The starting design is a 125-residue nanobody that sits against the divalent-cation tolerance protein CutA from the Bacteroidota/Chlorobiota group. Its CDR2 rests mainly on the target's helices, while CDR3 reaches across neighbouring loops and strands. All structures and outcomes here are computed predictions, untested by experiment.

Target sequence: MIASSVAIVITSFPDSEVASEVVNTLVAENLAACGTISGPSRSIYRWKGEVVQENEHTIILKTHQQCVTKLVNRLTTLHPYEVPEVLVFPAQSAAEGYESWVTSQCSRQFPTDPGSD

Starting nanobody: EVQLQASGGGFVQPGGSLRLSCAASGYISSKYDIGWFRQAPGKEREFVSAISWNELGFTYYADSVKGRFTISRDNSKNTVYLQMNSLRAEDTATYYCAPLRMYRFHWVVDGYDYWGQGTQVTVSS

Predicted starting complex, target first:
């Protein structure tokens, strides 16, 4: 089975306005084709020996596989957390039109065919 | 290590305004936030506001001060300002600034020794 050129990046933010600013920046820079901001979501984790619960906003970014390294670096730089959740998944497949659209939105961030200039 | 100096406190009538300054000596990494805390006599130190030193400059406010206080920064002067408007008696406290790191929903204050003397704000009718 051949994986799509589409990659999914999952991260979490403390509120939707911060998330919107970061996602807007990543899309404007062609590092992501789009980002979905959902939530609030309940995050449960351990902090200093105690289990705590907080409301976060989950973000699903869609990008091209060739943009992943640049996207992750930029996201980490912009993220408010010292140790942000940043998980990358390849899409097993994507609808042809969607895959082409993601490529077109991200193409400025990776080299095209050297002879195409 | 960055060292922070808070100043600008004073005595003011209710409804009045003050601007606090937090001047940093040294480099401030884009990973830090600079935050304001306050402590009234007999109460615990509480978060007031913070501003991120990254290029997006996120601002955060405690609910009790939203709409009345505005945090800002001047990179050329390595200084954070807290503009406090519509002051109320309950804003009376010693105000401190400190470098912060955000671990999810947990503000981690680097070094207890950086709190210094703070600056007194007194709001009295």
């Amino acid at each position: 089975m051949i994986a799509s050129s589409v990659a999914i990046v999952i991260t979490s933010f403390p509120d939707s306005e911060v998330a919107s600013e970061v996602v807007n920046t990543l899309v404007a820079e062609n590092l992501a084709a789009c980002g979905t901001i959902s939530g609030p979501s309940r995050s449960i984790y351990r902090w200093k020996g105690e289990v705590v619960q907080e409301n976060e906003h989950t973000i699903i970014l869609k990008t091209h596989q060739q943009c992943v390294t640049k996207l992750v670096n930029r996201l980490t730089t912009l993220h408010p957390y010292e140790v942000p959740e940043v998980l990358v998944f390849p899409a097993q497949s994507a609808a042809e039109g969607y895959e082409s659209w993601v490529t077109s939105q991200c193409s400025r961030q990776f080299p095209t065919d050297p002879g195409s200039d | 290590e960055v060292q922070l100096q808070a100043s600008g406190g004073g005595f003011v009538q209710p409804g009045g305004s003050l601007r606090l300054s937090c001047a940093a000596s040294g480099y401030i990494s884009s990973k830090y936030d600079i935050g304001w805390f306050r402590q009234a006599p007999g109460k615990e130190r509480e978060f007031v506001s913070a501003i991120s030193w990254n290029e997006l400059g996120f601002t955060y406010y405690a609910d009790s001060v939203k709409g009345r206080f505005t945090i800002s920064r001047d990179n050329s002067k390595n200084t954070v300002y807290l503009q406090m408007n519509s002051l109320r008696a309950e804003d009376t406290a010693t105000y401190y600034c400190a470098p912060l790191r955000m671990y999810r929903f947990h503000w981690v204050v680097d070094g207890y020794d950086y709190w210094g003397q703070g600056t007194q704000v007194t709001v009295s009718s």

Numbering is sequential along each chain, and all mutations are in the binder. In CDR2, F58 lies against target V18, E21, V22 and P80, and E55 pairs with target R74. In CDR3, M102 makes a backbone-to-backbone hydrogen bond with target E82, while Y103, H106 and V108 gather around target W47.

## Design 1: Y32R and F105N

Binder Y32 has no steady target contact, whereas F105 rests on target P14, E54, N55 and E56. With Y32R and F105N, computed binding goes up, and this design becomes the current lead.

N105 stays against target P14 and E54 and hydrogen-bonds to the N55 backbone, while binder H106 reaches target E54. A small amide may suit this polar strand, although R32, still without a partner, could contribute indirectly.

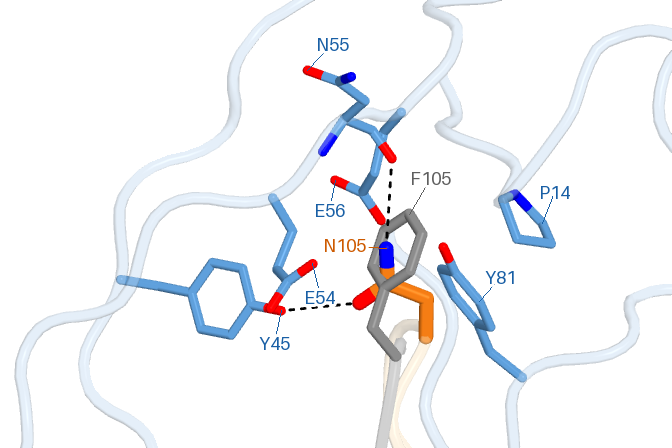
F105N, with the old side chain gray, the new one orange, and target residues including P14, E54 and N55 blue. Only one of the repeated predictions is pictured each time, with dashes for its possible hydrogen bonds; the text counts only contacts that most of the models share.

## Design 2: S52F and R104Y

S52F enlarges a serine that makes no lasting contact, and R104Y replaces an arginine that touches target Y45 and forms a salt bridge with E56. The pair is predicted to weaken binding and is set aside.

F52 meets target H79 and P80, and Y104 lies against target Y45 and E56. In this setting, the added packing may not repay the lost salt bridge.

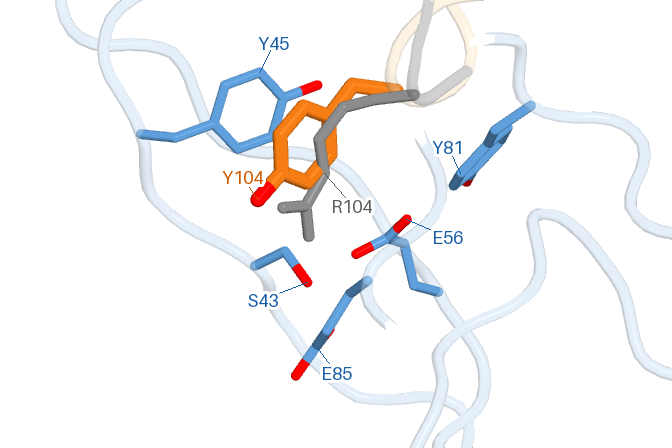
R104Y beside target Y45, E56 and Y81.

## Design 3: D33F, F58Y and R104Y

R104Y again replaces the partner of target E56, now alongside D33F, at a position without steady contact, and F58Y, on the patch around target V18 and P80. Predicted affinity is higher, and all three mutations enter the current lead.

F33 settles on target P80. Y58 gives up target E21 and V22 but hydrogen-bonds to the L78 backbone, and framework Y60 bonds to target D15. Aromatic rings pack well against proline, so F33 and the new hydrogen bonds are plausible contributors, though none is isolated.

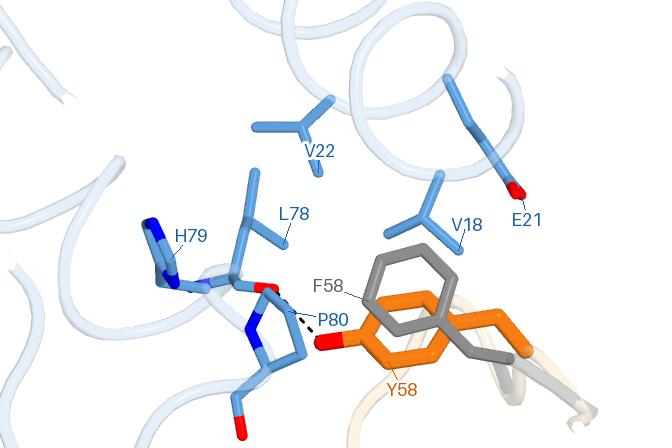
F58Y among target V18, L78 and P80.

## Design 4: S52F and L100A

S52F and L100A both change residues that do not steadily engage the target. The design ranks better and takes over as the current lead.

F52 covers target H79 and P80, while A100 makes no contact. Binder Y104 and N105 gain contacts with target E54, although binder N54, E55 and L56 loosen from target L78. Since S52F and R104Y fare poorly together in design 2, their value appears to depend on the surrounding residues.

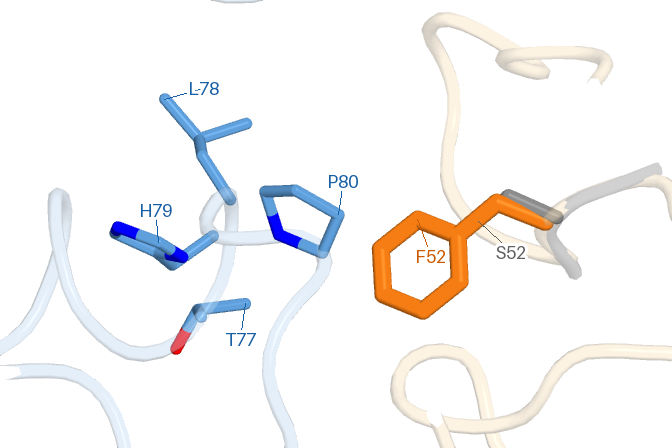
S52F next to target L78, H79 and P80.

## Design 5: F33L and Y104F

F33L removes a ring from target P80, and Y104F strips the hydroxyl from a tyrosine spanning target Y45, E54 and E56. Computed binding goes down sharply, so the current lead stands.

L33 has no steady contact, F104 keeps only target Y45, and binder F52 slips off target H79. The large drop probably reflects losses at both the loop and the strands.

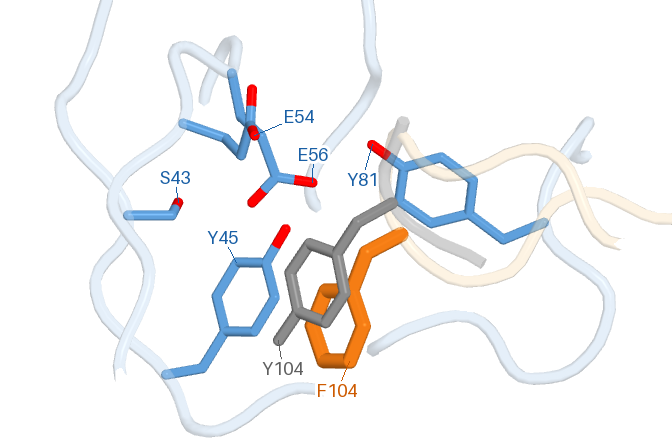
Y104F with target Y45, E54 and E56.

## Design 6: Y58D and Y104V

Y58D puts an acid where tyrosine touches target V18, P80 and the L78 backbone, while Y104V shortens the side chain across the strands. Together they are predicted to diminish binding, and neither is kept.

D58 retains target V18 but sits near E21, where like charges probably repel. V104 bonds through its backbone to target Y45 and touches E56 and Y81, but no longer reaches E54.

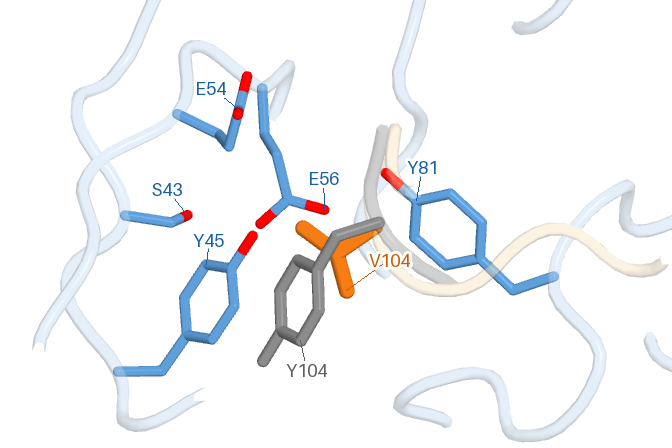
Y104V near target Y45, E56 and Y81.

## Design 7: R101L and Y104S

Binder R101 leans on target E82, and Y104 on target Y45, E54 and E56. After R101L and Y104S, predicted affinity is lower, leaving the current lead in place.

L101 still touches target E82. S104 contacts target Y45 and Y81 but neither glutamate, and binder N105 loses its hydrogen bonds to target E54. Shorter reach and the removal of a positive charge near an acid could both matter.

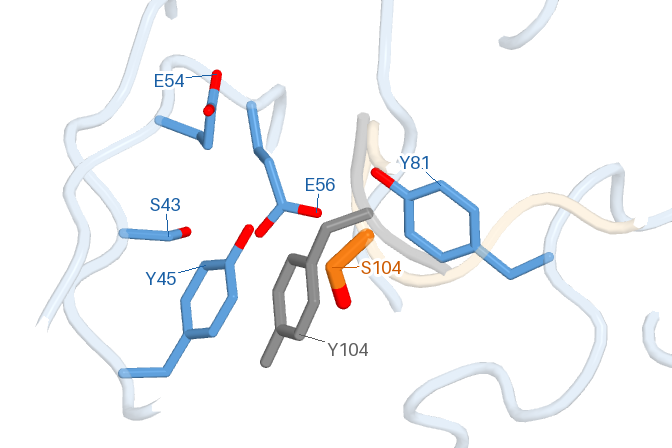
Y104S alongside target Y45, E54 and Y81.

## Design 8: F52M, L56Y and Y104M

F52M and Y104M substitute methionine for the rings on target H79 and P80 and on the strands. L56Y enlarges a residue that only grazes target E21, T25 and L78. This combination ranks worse and is dropped.

Y56 hydrogen-bonds to target R74, but binder E55 loses its salt bridge there. M52 keeps only target P80, and M104 favors target Y45 and W47 over the glutamates. Flexible chains may cover these surfaces less well than rings.

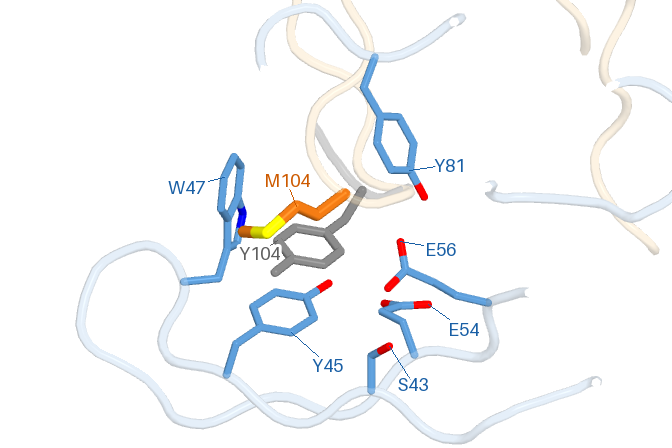
Y104M amid target Y45, W47, E54 and E56.

## Design 9: F33Y and Y103K

F33Y adds a hydroxyl to a ring on target P80, and Y103K replaces the ring touching target W47, E82 and V83. Computed binding falls, and the current lead is retained.

Y33 gains a hydrogen bond to the target P80 backbone, but K103 holds only target W47 and forms no salt bridge with E82. The lost aromatic packing likely outweighs the new bond.

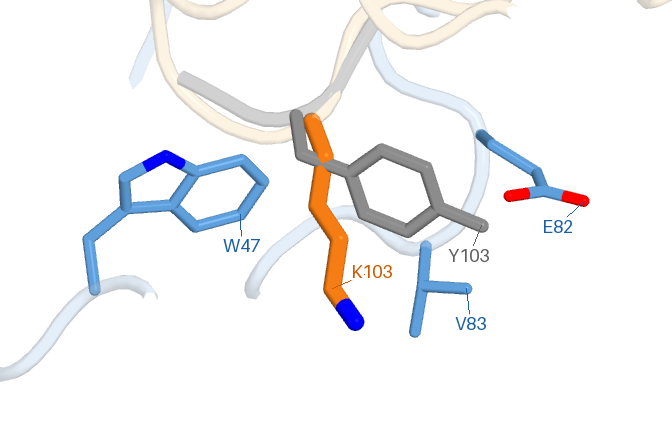
Y103K with target W47, E82 and V83.

## Design 10: M102Q and Y103H

M102Q makes the side chain on target P14, P80 and Y81 polar, while Y103H shrinks the ring on target W47, E82 and V83. These mutations are predicted to weaken binding and are not carried forward.

Q102 preserves the backbone bond to target E82 but leaves P14 and P80, and H103 touches only target W47. Reduced nonpolar contact is the probable cost.

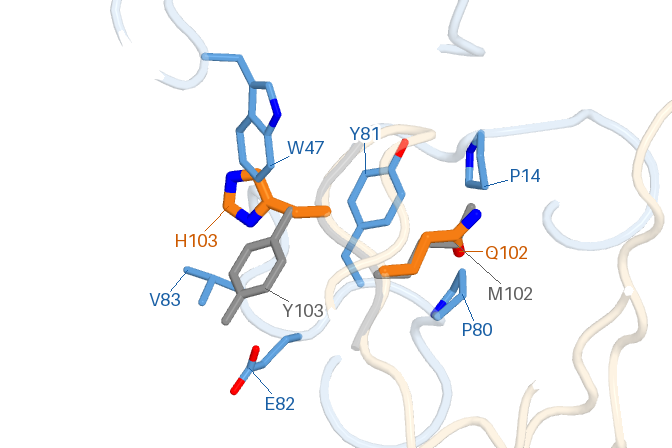
M102Q and Y103H among target P14, W47, P80 and E82.

## Design 11: Y58F and Y104R

Y58F and Y104R restore starting residues, replacing the tyrosines at the target L78 backbone and on the strands. Predicted affinity is about the same, so the current lead stays.

F58 trades the hydrogen bond for contact with target E21 and V22. R104 spans target Y45, E54, E56 and Y81, with a salt bridge to E56. Each exchange may be roughly even, or their effects may cancel.

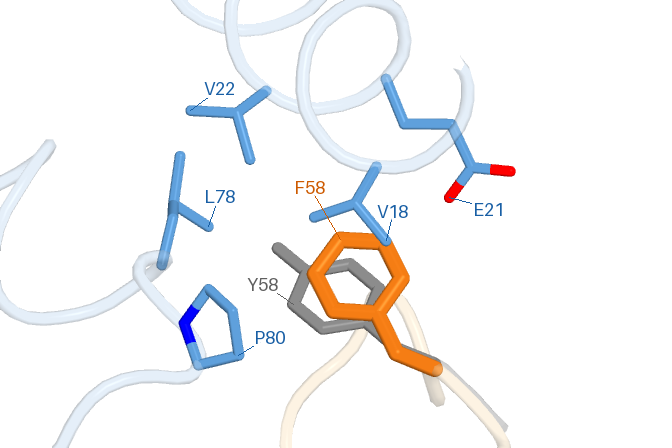
Y58F beside target E21, V22 and L78.

## Design 12: Y58F and N105F

Y58F again removes the hydroxyl near target L78, and N105F replaces an asparagine hydrogen-bonded to target E54. Computed binding is essentially unchanged, and neither mutation is adopted.

F58 regains target E21 and V22, while F105 lies on target P14, E54 and N55. Packing seems able to stand in for hydrogen bonding here, which cautions against crediting N105 alone for design 1.

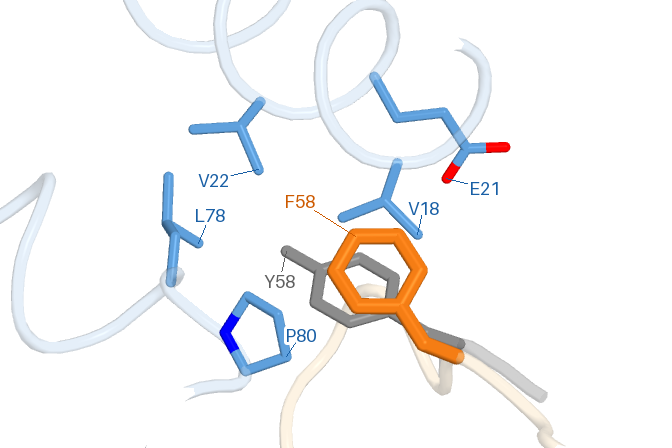
Y58F with target V18, V22 and P80.

## Design 13: Y58R and H106M

Y58R brings a charge to the patch at target V18 and P80. H106M replaces a histidine that hydrogen-bonds to target Y45 and rests against Y45 and W47. The design ranks far worse and is discarded.

R58 forms a salt bridge with target E17, abandoning P80 and L78. M106 touches target W47, V52 and E54 but loses Y45. The new ion pair apparently cannot make up for what the two rings provide.

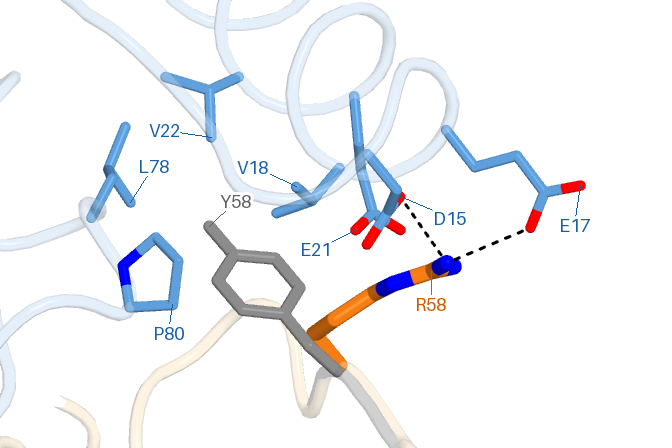
Y58R near target E17, V18 and P80.

## Design 14: Y103R and Y104E

Y103R and Y104E introduce charges where tyrosines cover target W47, E82 and V83, and target Y45, E54 and E56, respectively. Predicted affinity is lower, and the current lead holds.

R103 pairs with target E82 but loses V83. E104 lies close to target E56, and binder N105 lets go of target E54. Repulsion from this acidic strand is a likely contributor.

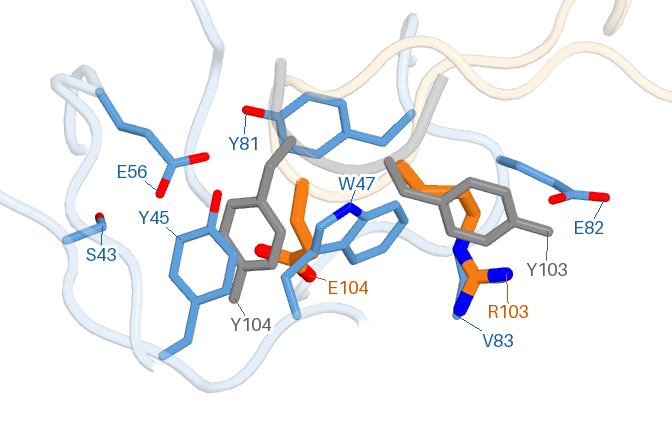
Y103R and Y104E with target Y45, W47, E56 and E82.

## Design 15: Y58M and M102Y

Y58M replaces the ring on target V18 and P80, while M102Y puts a ring where methionine meets target P14, P80 and Y81. The swap is predicted to diminish binding greatly and is not kept.

Both new residues retain those partners, but the hydrogen bond from position 58 to target L78 disappears, and binder Y104 leaves target E54 and E56. The bulkier Y102 might displace CDR3, though the contacts do not fully explain so large a drop.

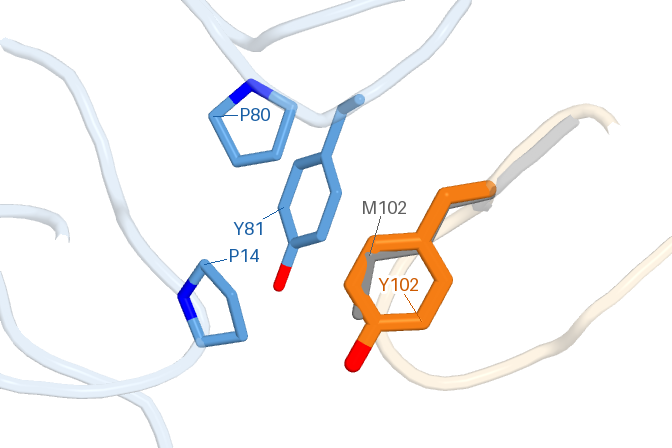
M102Y against target P14, P80 and Y81.

## Design 16: Y58S and Y103I

Y58S removes the ring on target V18 and P80, and Y103I the ring on target W47, E82 and V83. Computed binding goes down, leaving the current lead unchanged.

S58 hydrogen-bonds to target E21 but loses P80 and L78, and I103 reaches only target W47. Both replacements probably cover too little surface.

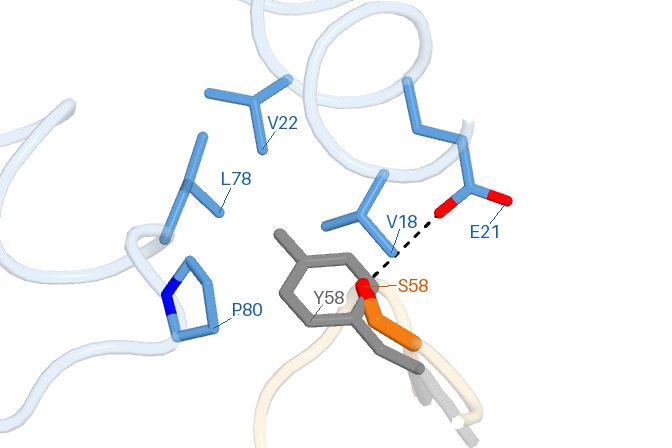
Y58S beside target V18, E21 and P80.

## What the target asks of a binder

Design 4 is the best overall. It carries Y32R, D33F, S52F, F58Y, L100A, R104Y and F105N, ranks far better than the start, and has a confidently predicted interface.

Final nanobody: EVQLQASGGGFVQPGGSLRLSCAASGYISSKRFIGWFRQAPGKEREFVSAIFWNELGYTYYADSVKGRFTISRDNSKNTVYLQMNSLRAEDTATYYCAPARMYYNHWVVDGYDYWGQGTQVTVSS

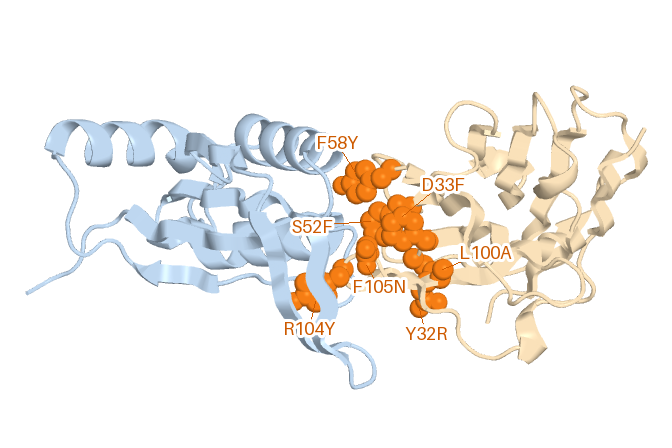
The final complex, with the target pale blue, the binder pale orange, and side chains that differ from the start as orange spheres.

Because mutations come in groups, the preferences of single positions are inferences. The predictions favor aromatic rings at binder positions 33, 52 and 58 around target P80, with either tyrosine or phenylalanine at 58. In CDR3 they favor methionine at 102, whose backbone bonds to target E82, and Y103 and H106 around target W47. Position 104 does best with tyrosine or arginine, which can span target Y45, E54 and E56, while 105 accepts asparagine or phenylalanine.

The predictions disfavor acids near target E21 or E56, short or purely nonpolar side chains at 104, and glutamine or tyrosine at 102. They also argue against giving up the rings at 58 and 103, even in exchange for a new salt bridge.